# Fitting an antibody to a rhodanese-like domain

The starting design is an antibody Fv whose heavy (VH) and light (VL) chains sit across a patch of helices and loops on a bacterial rhodanese-like domain protein. Every structure and binding effect here is predicted by computer, with nothing measured.

Target: MKTIDLAALRAALASSGAAMLLEALPERYFREGHLPGAVHFPHDNVAARAAAVLPDRRARIVVYCASDTCKNSHQAAEELVRLGYEDVAVFVGGKKEWLAAGLPLETEVR

Starting design: VH: QVQLVQSGAEVKKPGASVKVSCKASGYTLTNEEDNWVRQAPRQGLEWMGMIAPFTEMTRYAQKFKDRVTMTRDTSTSTVYMELSSLRSEDTAVYYCARDLYTIYNNYEEFYWGQGTLVTVSS VL: DIVMTQTPLSLSVTPGQPASISCRSSESVLGSNGKNDLYWYLHKPGQPPQLLIYLMSNLSSGVPDRFSGSGSGTDFTLKISRVEAEDVGVYYCMQGVGLPLTFGGGTKVEIK

Co-folded model of the target and the binder:
Amino acid sequence: MKTIDLAALRAALASSGAAMLLEALPERYFREGHLPGAVHFPHDNVAARAAAVLPDRRARIVVYCASDTCKNSHQAAEELVRLGYEDVAVFVGGKKEWLAAGLPLETEVR
Amino acid sequence: QVQLVQSGAEVKKPGASVKVSCKASGYTLTNEEDNWVRQAPRQGLEWMGMIAPFTEMTRYAQKFKDRVTMTRDTSTSTVYMELSSLRSEDTAVYYCARDLYTIYNNYEEFYWGQGTLVTVSS
Amino acid sequence: DIVMTQTPLSLSVTPGQPASISCRSSESVLGSNGKNDLYWYLHKPGQPPQLLIYLMSNLSSGVPDRFSGSGSGTDFTLKISRVEAEDVGVYYCMQGVGLPLTFGGGTKVEIK
């Protein structure tokens, strides 16, 4: 599974045509706070939601969850690859690494 | 095996405060959702509030927001709930309930402490 | 806040007979994962609440298969196919989709 580190993620989010950033955690953790611009994308409903949320199979996609011990992001990313998405990476450090770097969370959808 | 062990029963007078502790044992976890739920005699279960797993922001039910404080000491794996300005209707069994999502990756499931009886009487 | 309304308030059941408990939410409890974030608990005096059903219809580990959960829209049902003495207690539905977490008012199940 392709991975992306914090510095590369921040660069990707700052560029125009930014990556689709997906949080693979339960909804109430997403509502507590999520990385800016993230879309709630639970790992156990990927097949049902992928076409609506990710209409472009060539889109740059980054998936994250809680921390480097959380498997949800890898499971979601693997299912996306199986469904034919071409550019999928995991931000392994997740929400924990983002907060440890002093970076802000967003509490509103979009 | 995860166990949540709460502090013992307390008797308080109206106007006092109570601080209940809840300690996790059997594992080392730091970023869990910690909830408090109470049940007064002959009443239903009532959610009081929570400490968010990552931000550590507190969310309190409106009924308690001016009287409750929830804190976490990650070095001892202990969560505290303090309720001030106690009234007789605060007599209840108080439960901590922890969501261990960071260990389990499929769904939300609470693990409960044994409960702490707080009696408020004059 | 999402209000959870349970009926009936109490239920007296002959041993071995079925029981059915209804829970209605004031708004959707469907998560963006496509699953209803609805839970059923049994609470016996002197014990913490025991999870029976998670995500509307899944049996928690160690729970007998005489328990089942179902639902449609905002209407949810817990069924016990044959009530046994150990099933006595107060049953609560709970929604986990939004904060504050909210419980139903409870349904007391007794053996008559």

Numbering runs sequentially along each chain. Antibody residues carry a VH or VL label, and all others belong to the target.

In the starting pose, target R28 forms salt bridges with VH E33, VH D99 and VH E108. VH P53 rests against Y29, VH F54 against A66 and K95, and VH Y101 against P26 and N72. From the light chain, VL S32 hydrogen-bonds to E27 and H40, while VL K35 pairs with D44. Each trial changes the parent, meaning the best design so far.

## Trial 1

Q: VH D99 forms a salt bridge with R28 and a hydrogen bond with Y29. Does D to E at position 99 tend to improve or spoil binding?

A: It tends to spoil predicted binding, and the variant has no reliable pose. Glutamate keeps the charge but adds a carbon, so reach may matter here.

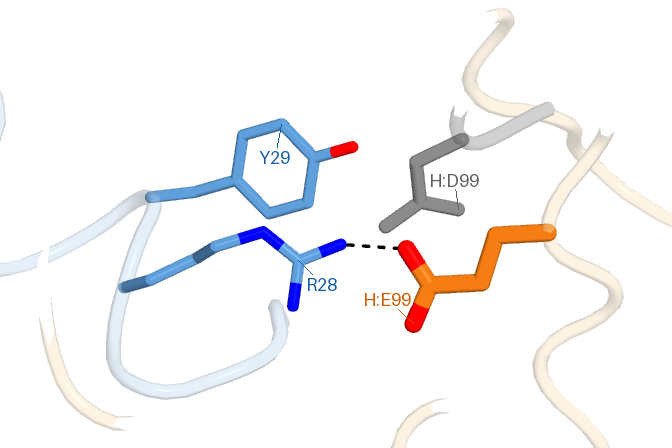
D to E at VH position 99 beside target R28 and Y29, with the old side chain gray, the new one orange and target residues blue. In every panel, a dashed line is a polar contact in that particular model; the description keeps to bonds found in a majority of the models.

## Trial 2

Q: VH takes P to V at position 53 and N to M at 105, while VL takes G to V at 34 and G to K at 98. VH P53 rests on Y29, and VH N105 grazes H43, N72 and Q75. VL G34 and VL G98 just reach N45 and R31, respectively. What happens to the interaction?

A: It is predicted to loosen. Without a dependable pose, there are no contacts to show which change is responsible.

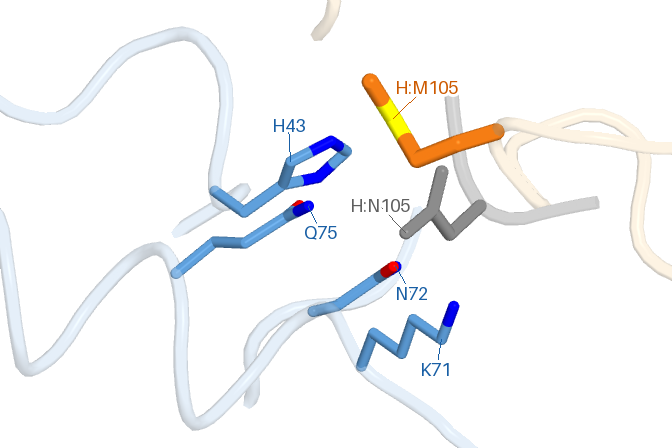
N to M at VH position 105, with target H43, K71, N72 and Q75.

## Trial 3

Q: VL G31 brushes E27, while VL N33 lies against P42 and makes a backbone hydrogen bond with N45. With G to R at position 31 and N to G at 33, would binding be weaker or stronger?

A: Weaker, the prediction says, with no clear placement on the target. Glycine may give up the packing on P42, or arginine may crowd the loop.

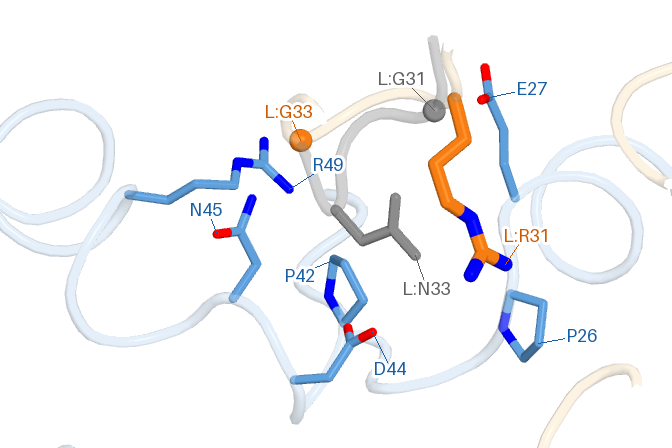
G to R at VL position 31 and N to G at 33, near target E27, P42 and N45.

## Trial 4

Q: VH T102 only grazes A66, and VL L99 has no consistent target contact. After T to I at VH position 102 and L to I at VL position 99, does binding go down?

A: No, predicted binding goes up, and this becomes the parent. VH I102 lightly touches Y29, A66 and C70, and VL I99 brushes R28 and E32. VL S32 also gains a backbone hydrogen bond with N45. The isoleucines may help the loops settle, though neither can be credited alone.

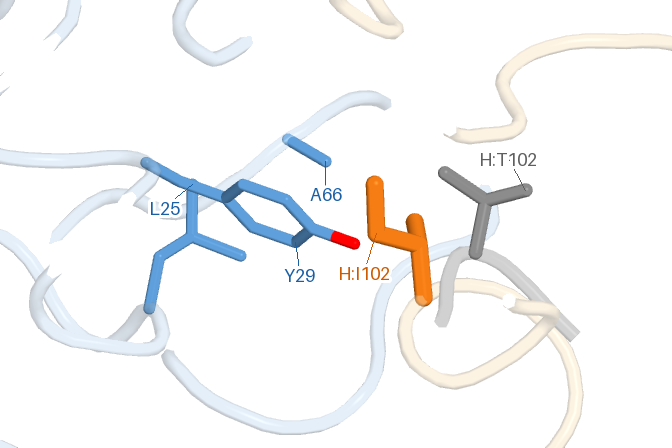
T to I at VH position 102, with target L25, Y29 and A66.

## Trial 5

Q: VL G98 makes no steady contact in this parent. Up, down or flat: where does G to Q at position 98 send binding?

A: Up, by prediction, so the change is kept. VL Q98 hydrogen-bonds to R31, probably because its long, neutral amide can meet an arginine that glycine hardly reaches. Elsewhere, VH F54 adds packing on L25 and Y29 and VH Y101 bonds to H43, while VL S32 loses its bond with N45.

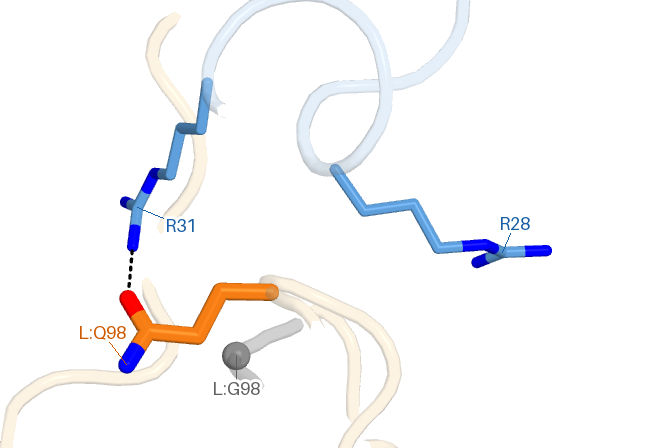
G to Q at VL position 98, with target R28 and R31.

## Trial 6

Q: VH E33 lies against Y29 and R28, forming a salt bridge with the latter, and VL I99 now rests on E32. Do E to D at VH position 33 and I to H at VL position 99 improve or spoil binding?

A: They are predicted to spoil it. VL H99 contacts R28 and Y29 and hydrogen-bonds to E32, while VH D33 bonds to Y29. But the shorter acid loses its bridge to R28, and VH P53 and VH F54 leave Y29. Those losses plausibly outweigh the new bonds.

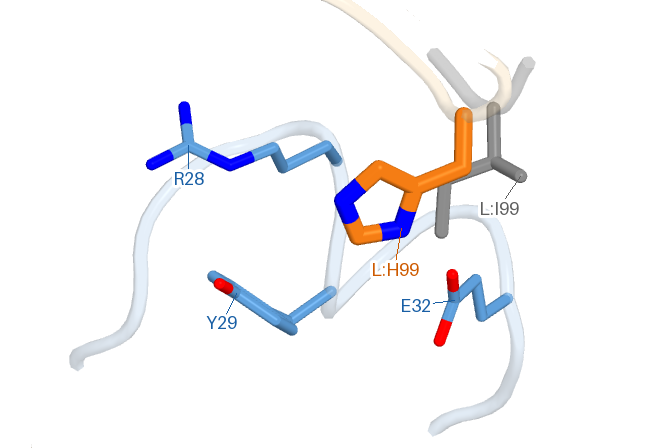
I to H at VL position 99, with target R28, Y29 and E32.

## Trial 7

Q: VL V97 nestles against E27 and R31, its backbone hydrogen-bonded to that of R28. Would V to W at position 97 bind more weakly or more strongly than the parent?

A: Far more weakly, according to the prediction. VL W97 still meets E27 and R31, but its backbone bond now involves R31 in place of R28. Heavy-chain contacts with Y29, H43 and C70 also drop away. The large ring probably disturbs a close backbone fit.

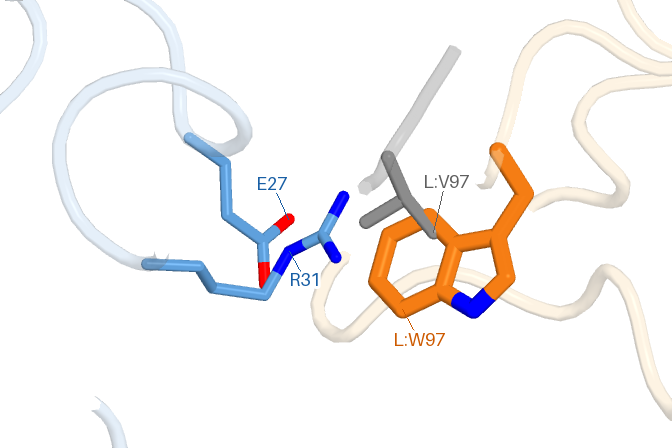
V to W at VL position 97, with target E27 and R31.

## Trial 8

Q: VH E33 pairs with R28 and touches Y29, while VL S32 hydrogen-bonds with E27, H40 and R49. What do E to D at VH position 33 and S to T at VL position 32 do to the interaction?

A: They greatly loosen the modelled interaction, leaving no trustworthy pose. The shortened acid is a suspect, as in trial 6, but its effect cannot be separated from the threonine's.

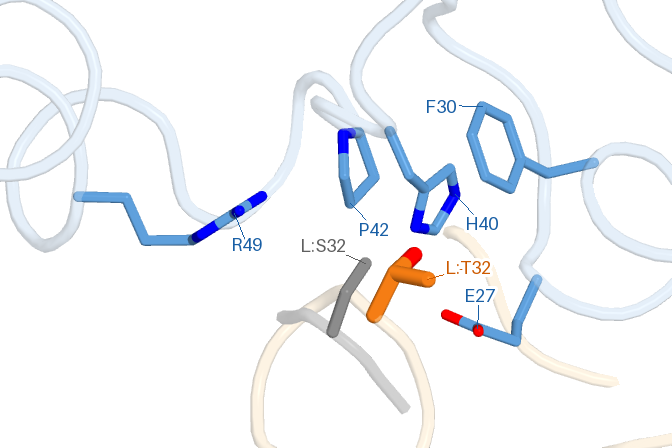
S to T at VL position 32, with the variant laid onto the parent's pose near target E27, H40 and R49.

## Trial 9

Q: VH N31 only skims K96. After N to H at position 31, does binding go down?

A: Yes, predicted binding falls. VH H31 finds no steady partner. Although VH M50 gains contact with E32, packing on Y29, L25 and C70 is lost elsewhere in VH, which suggests an indirect cost to neighbouring loops.

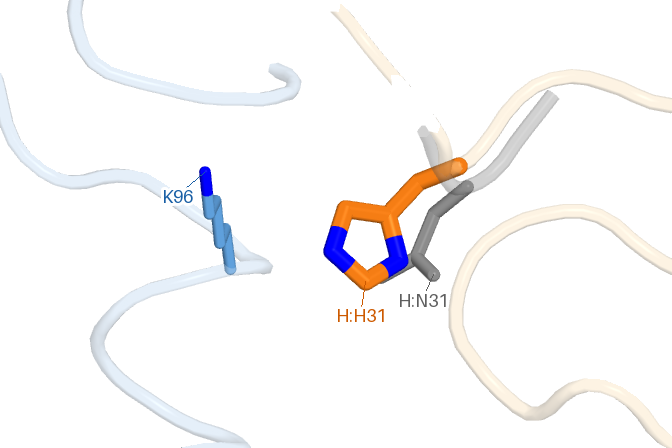
N to H at VH position 31, with the parent laid onto the new pose near target K96.

## Trial 10

Q: VH takes P to K at position 53, D to Y at 99 and N to S at 105, and VL takes Q to Y at 98. In that order, the old residues rest on Y29, pair with R28, contact H43 and Q75, and bond to R31. Is binding up, down or flat?

A: Down, as computed, and the pose shifts. VL Y98 still bonds to R31, but VH K53 has no steady contact, VH Y99 merely brushes R28, and VH S105 grazes D44. The missing salt bridge is one likely contributor.

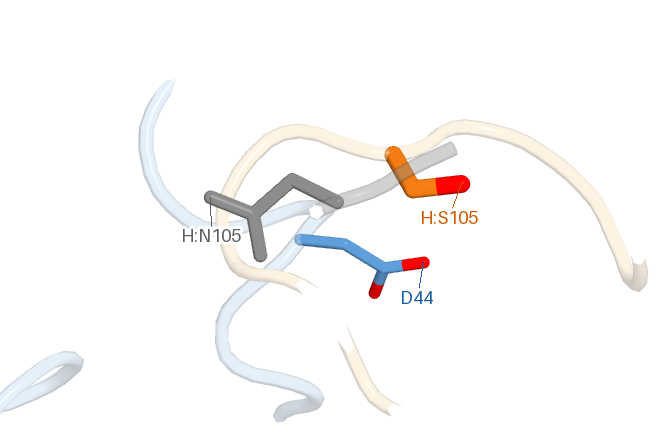
N to S at VH position 105, with the parent laid onto the new pose near target D44.

## Trial 11

Q: VH F54 spreads across L25, Y29, A66 and K95, and VL I99 leans on E32. Do F to V at VH position 54 and I to S at VL position 99 improve or spoil binding?

A: They spoil it in the prediction. VH V54 reaches A66, K95 and K96 but misses L25 and Y29, and VL S99 only skims R28 and E32. VL V97 also loses its backbone bond to R28. The smaller side chains probably fill the interface less well.

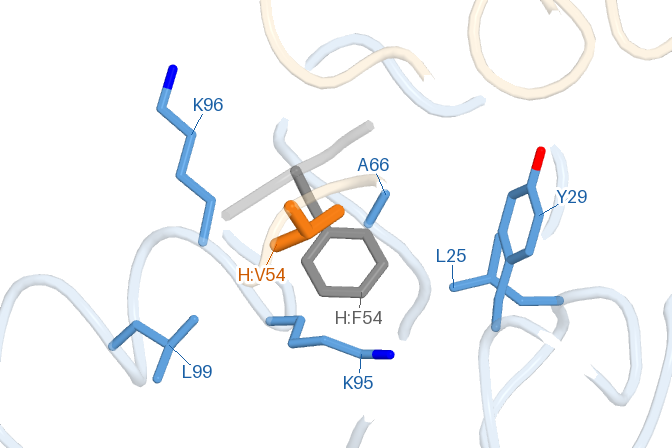
F to V at VH position 54, with target L25, Y29, A66, K95 and K96.

## Trial 12

Q: VH D99 pairs with R28, and VH Y107 lies against D44. What do D to Y at position 99 and Y to V at 107 do to the interaction?

A: They are expected to loosen it sharply. VH Y99 touches R28 without a salt bridge, VH V107 has no lasting contact, and VL loses hydrogen bonds to R28 and R31. Together with trials 1 and 10, this suggests that both the charge and length of VH D99 matter.

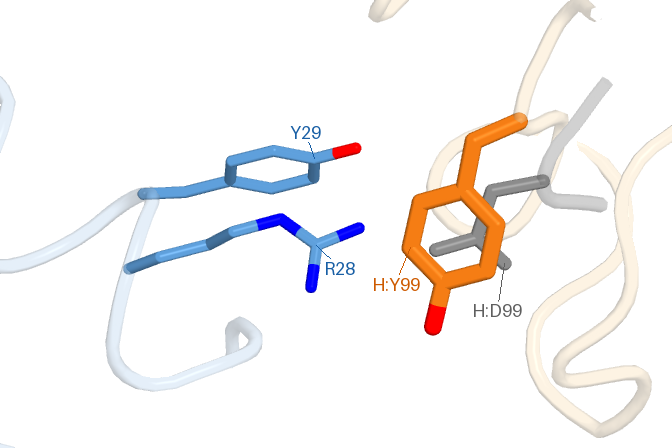
D to Y at VH position 99, with target R28 and Y29.

## Trial 13

Q: VH takes N to D at position 105, while VL takes S to R at 32, N to R at 33 and D to G at 37. VH N105 contacts H43 and Q75, and VL S32 bonds with E27, H40 and R49. VL N33 meets P42 and N45, and VL D37 brushes R28. Is binding weaker or stronger?

A: Much weaker, by prediction, and no convincing pose emerges. The arginines may be too bulky for a loop lying so close to the target, but the cause is unresolved.

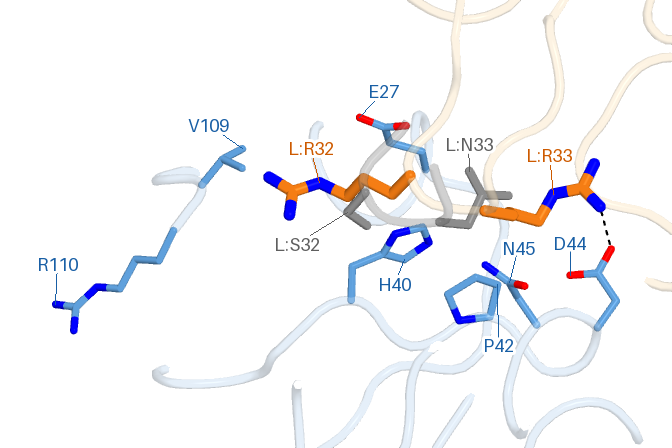
S to R at VL position 32 and N to R at 33, near target E27, H40, P42 and N45.

## Trial 14

Q: VL V97 sits against E27 and R31 and bonds to the R28 backbone, while VL I99 touches E32. After V to N at position 97 and I to H at 99, does binding go down?

A: Yes, computed binding drops steeply. VL N97 keeps the backbone bond and adds a hydrogen bond to R31, and VL H99 contacts R28 and bonds to E32. However, the valine's packing is gone, and VH F54 leaves L25, Y29 and K95. Extra polar bonds seem a poor trade for that fit.

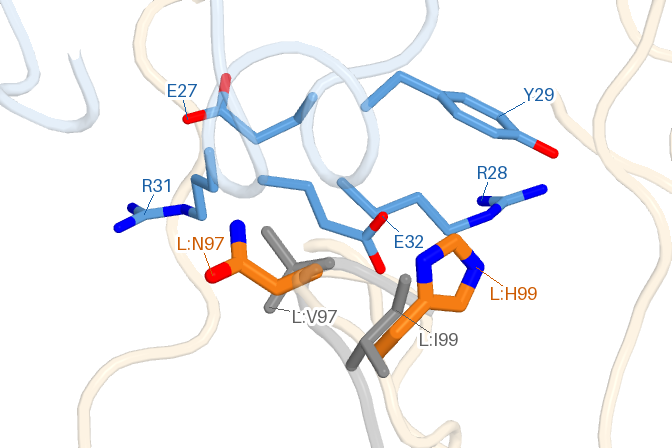
V to N at VL position 97 and I to H at 99, with target E27, R28, R31 and E32.

## Trial 15

Q: VH takes T to L at position 55 and I to D at 103, while VL takes S to T at 32 and V to I at 97. VH T55 grazes target L99, and VH I103 has no steady partner. VL S32 bonds with E27, H40 and R49, and VL V97 meets E27, R28 and R31. Up, down or flat?

A: Predicted binding goes up, and all four changes enter the parent. In a shifted pose, VH L55 rests on Y29 and K95, and VH M50 and VH M57 join it around Y29. VH P53 and VH F54 give up some packing, and VH D103 skims the stretch from T69 to N72. VL T32 bonds with E27, H40 and N45, while VL I97 preserves the valine's contacts.

Better nonpolar cover for Y29 may explain the gain, though no change is isolated. The threonine from trial 8 is evidently tolerated in this combination.

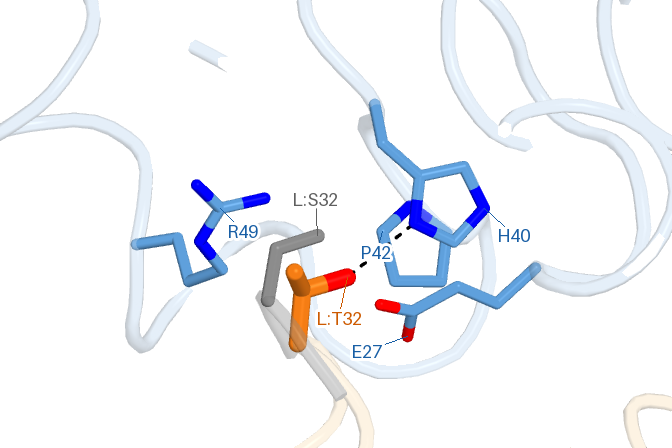
S to T at VL position 32, with target E27, H40, P42 and R49.

## Trial 16

Q: VH Y104 lies against K71, hydrogen-bonds to it, and makes a backbone hydrogen bond with H43. Does Y to P at position 104 improve or spoil binding?

A: It is predicted to spoil it badly. VH P104 holds no steady contact, and VH N106 loses its bond to D44. Proline lacks both the aromatic ring and the backbone NH, and probably reshapes the loop too.

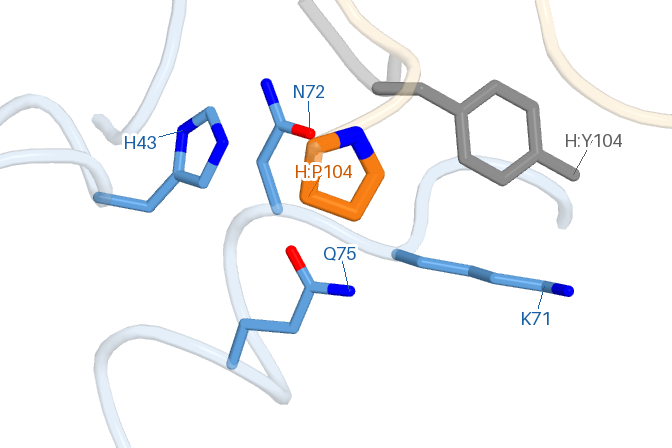
Y to P at VH position 104, with target H43, K71, N72 and Q75.

## What this target wants

The best design comes from trial 15 and also carries the changes from trials 4 and 5. It is predicted to bind far better than the start, with moderate confidence in its modelled interface.

Final design: VH: QVQLVQSGAEVKKPGASVKVSCKASGYTLTNEEDNWVRQAPRQGLEWMGMIAPFLEMTRYAQKFKDRVTMTRDTSTSTVYMELSSLRSEDTAVYYCARDLYIDYNNYEEFYWGQGTLVTVSS VL: DIVMTQTPLSLSVTPGQPASISCRSSESVLGTNGKNDLYWYLHKPGQPPQLLIYLMSNLSSGVPDRFSGSGSGTDFTLKISRVEAEDVGVYYCMQGIQIPLTFGGGTKVEIK

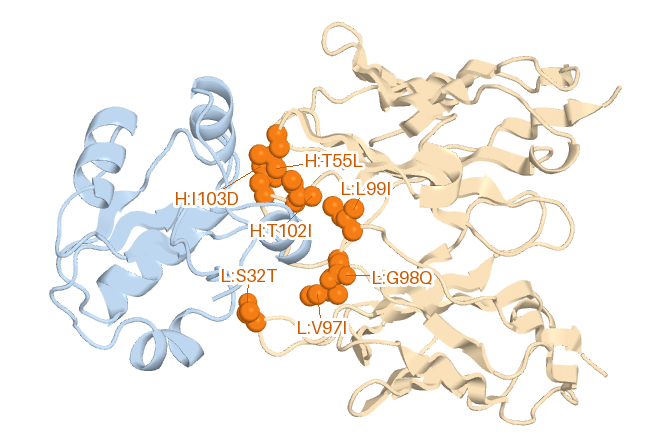
The final complex, with the target pale blue, the antibody pale orange and side chains that differ from the start as orange spheres.

The predictions favor acids around target R28: glutamate at VH 33 and VH 108, and aspartate at VH 99. Neighbouring Y29 appears to suit nonpolar cover, supplied by VH M50, VH A52, VH F54, VH L55, VH M57 and VH I102. Along the same helix, they favor a branched aliphatic residue at VL 97 that preserves the backbone bond to R28, glutamine at VL 98 for R31, and isoleucine at VL 99 against E32.

Around the target loop from H40 to N45, the favored designs keep small polar residues at VL 32 and VL 33, asparagine at VH 106 for D44, and tyrosine at VH 104 linking H43 and K71.

The clearest things to avoid, each tested alone, are tryptophan at VL 97 and proline at VH 104, followed by glutamate at VH 99 and histidine at VH 31. More tentatively, the combined changes argue against shortening or removing the acids around R28, and against trading close packing for extra hydrogen bonds.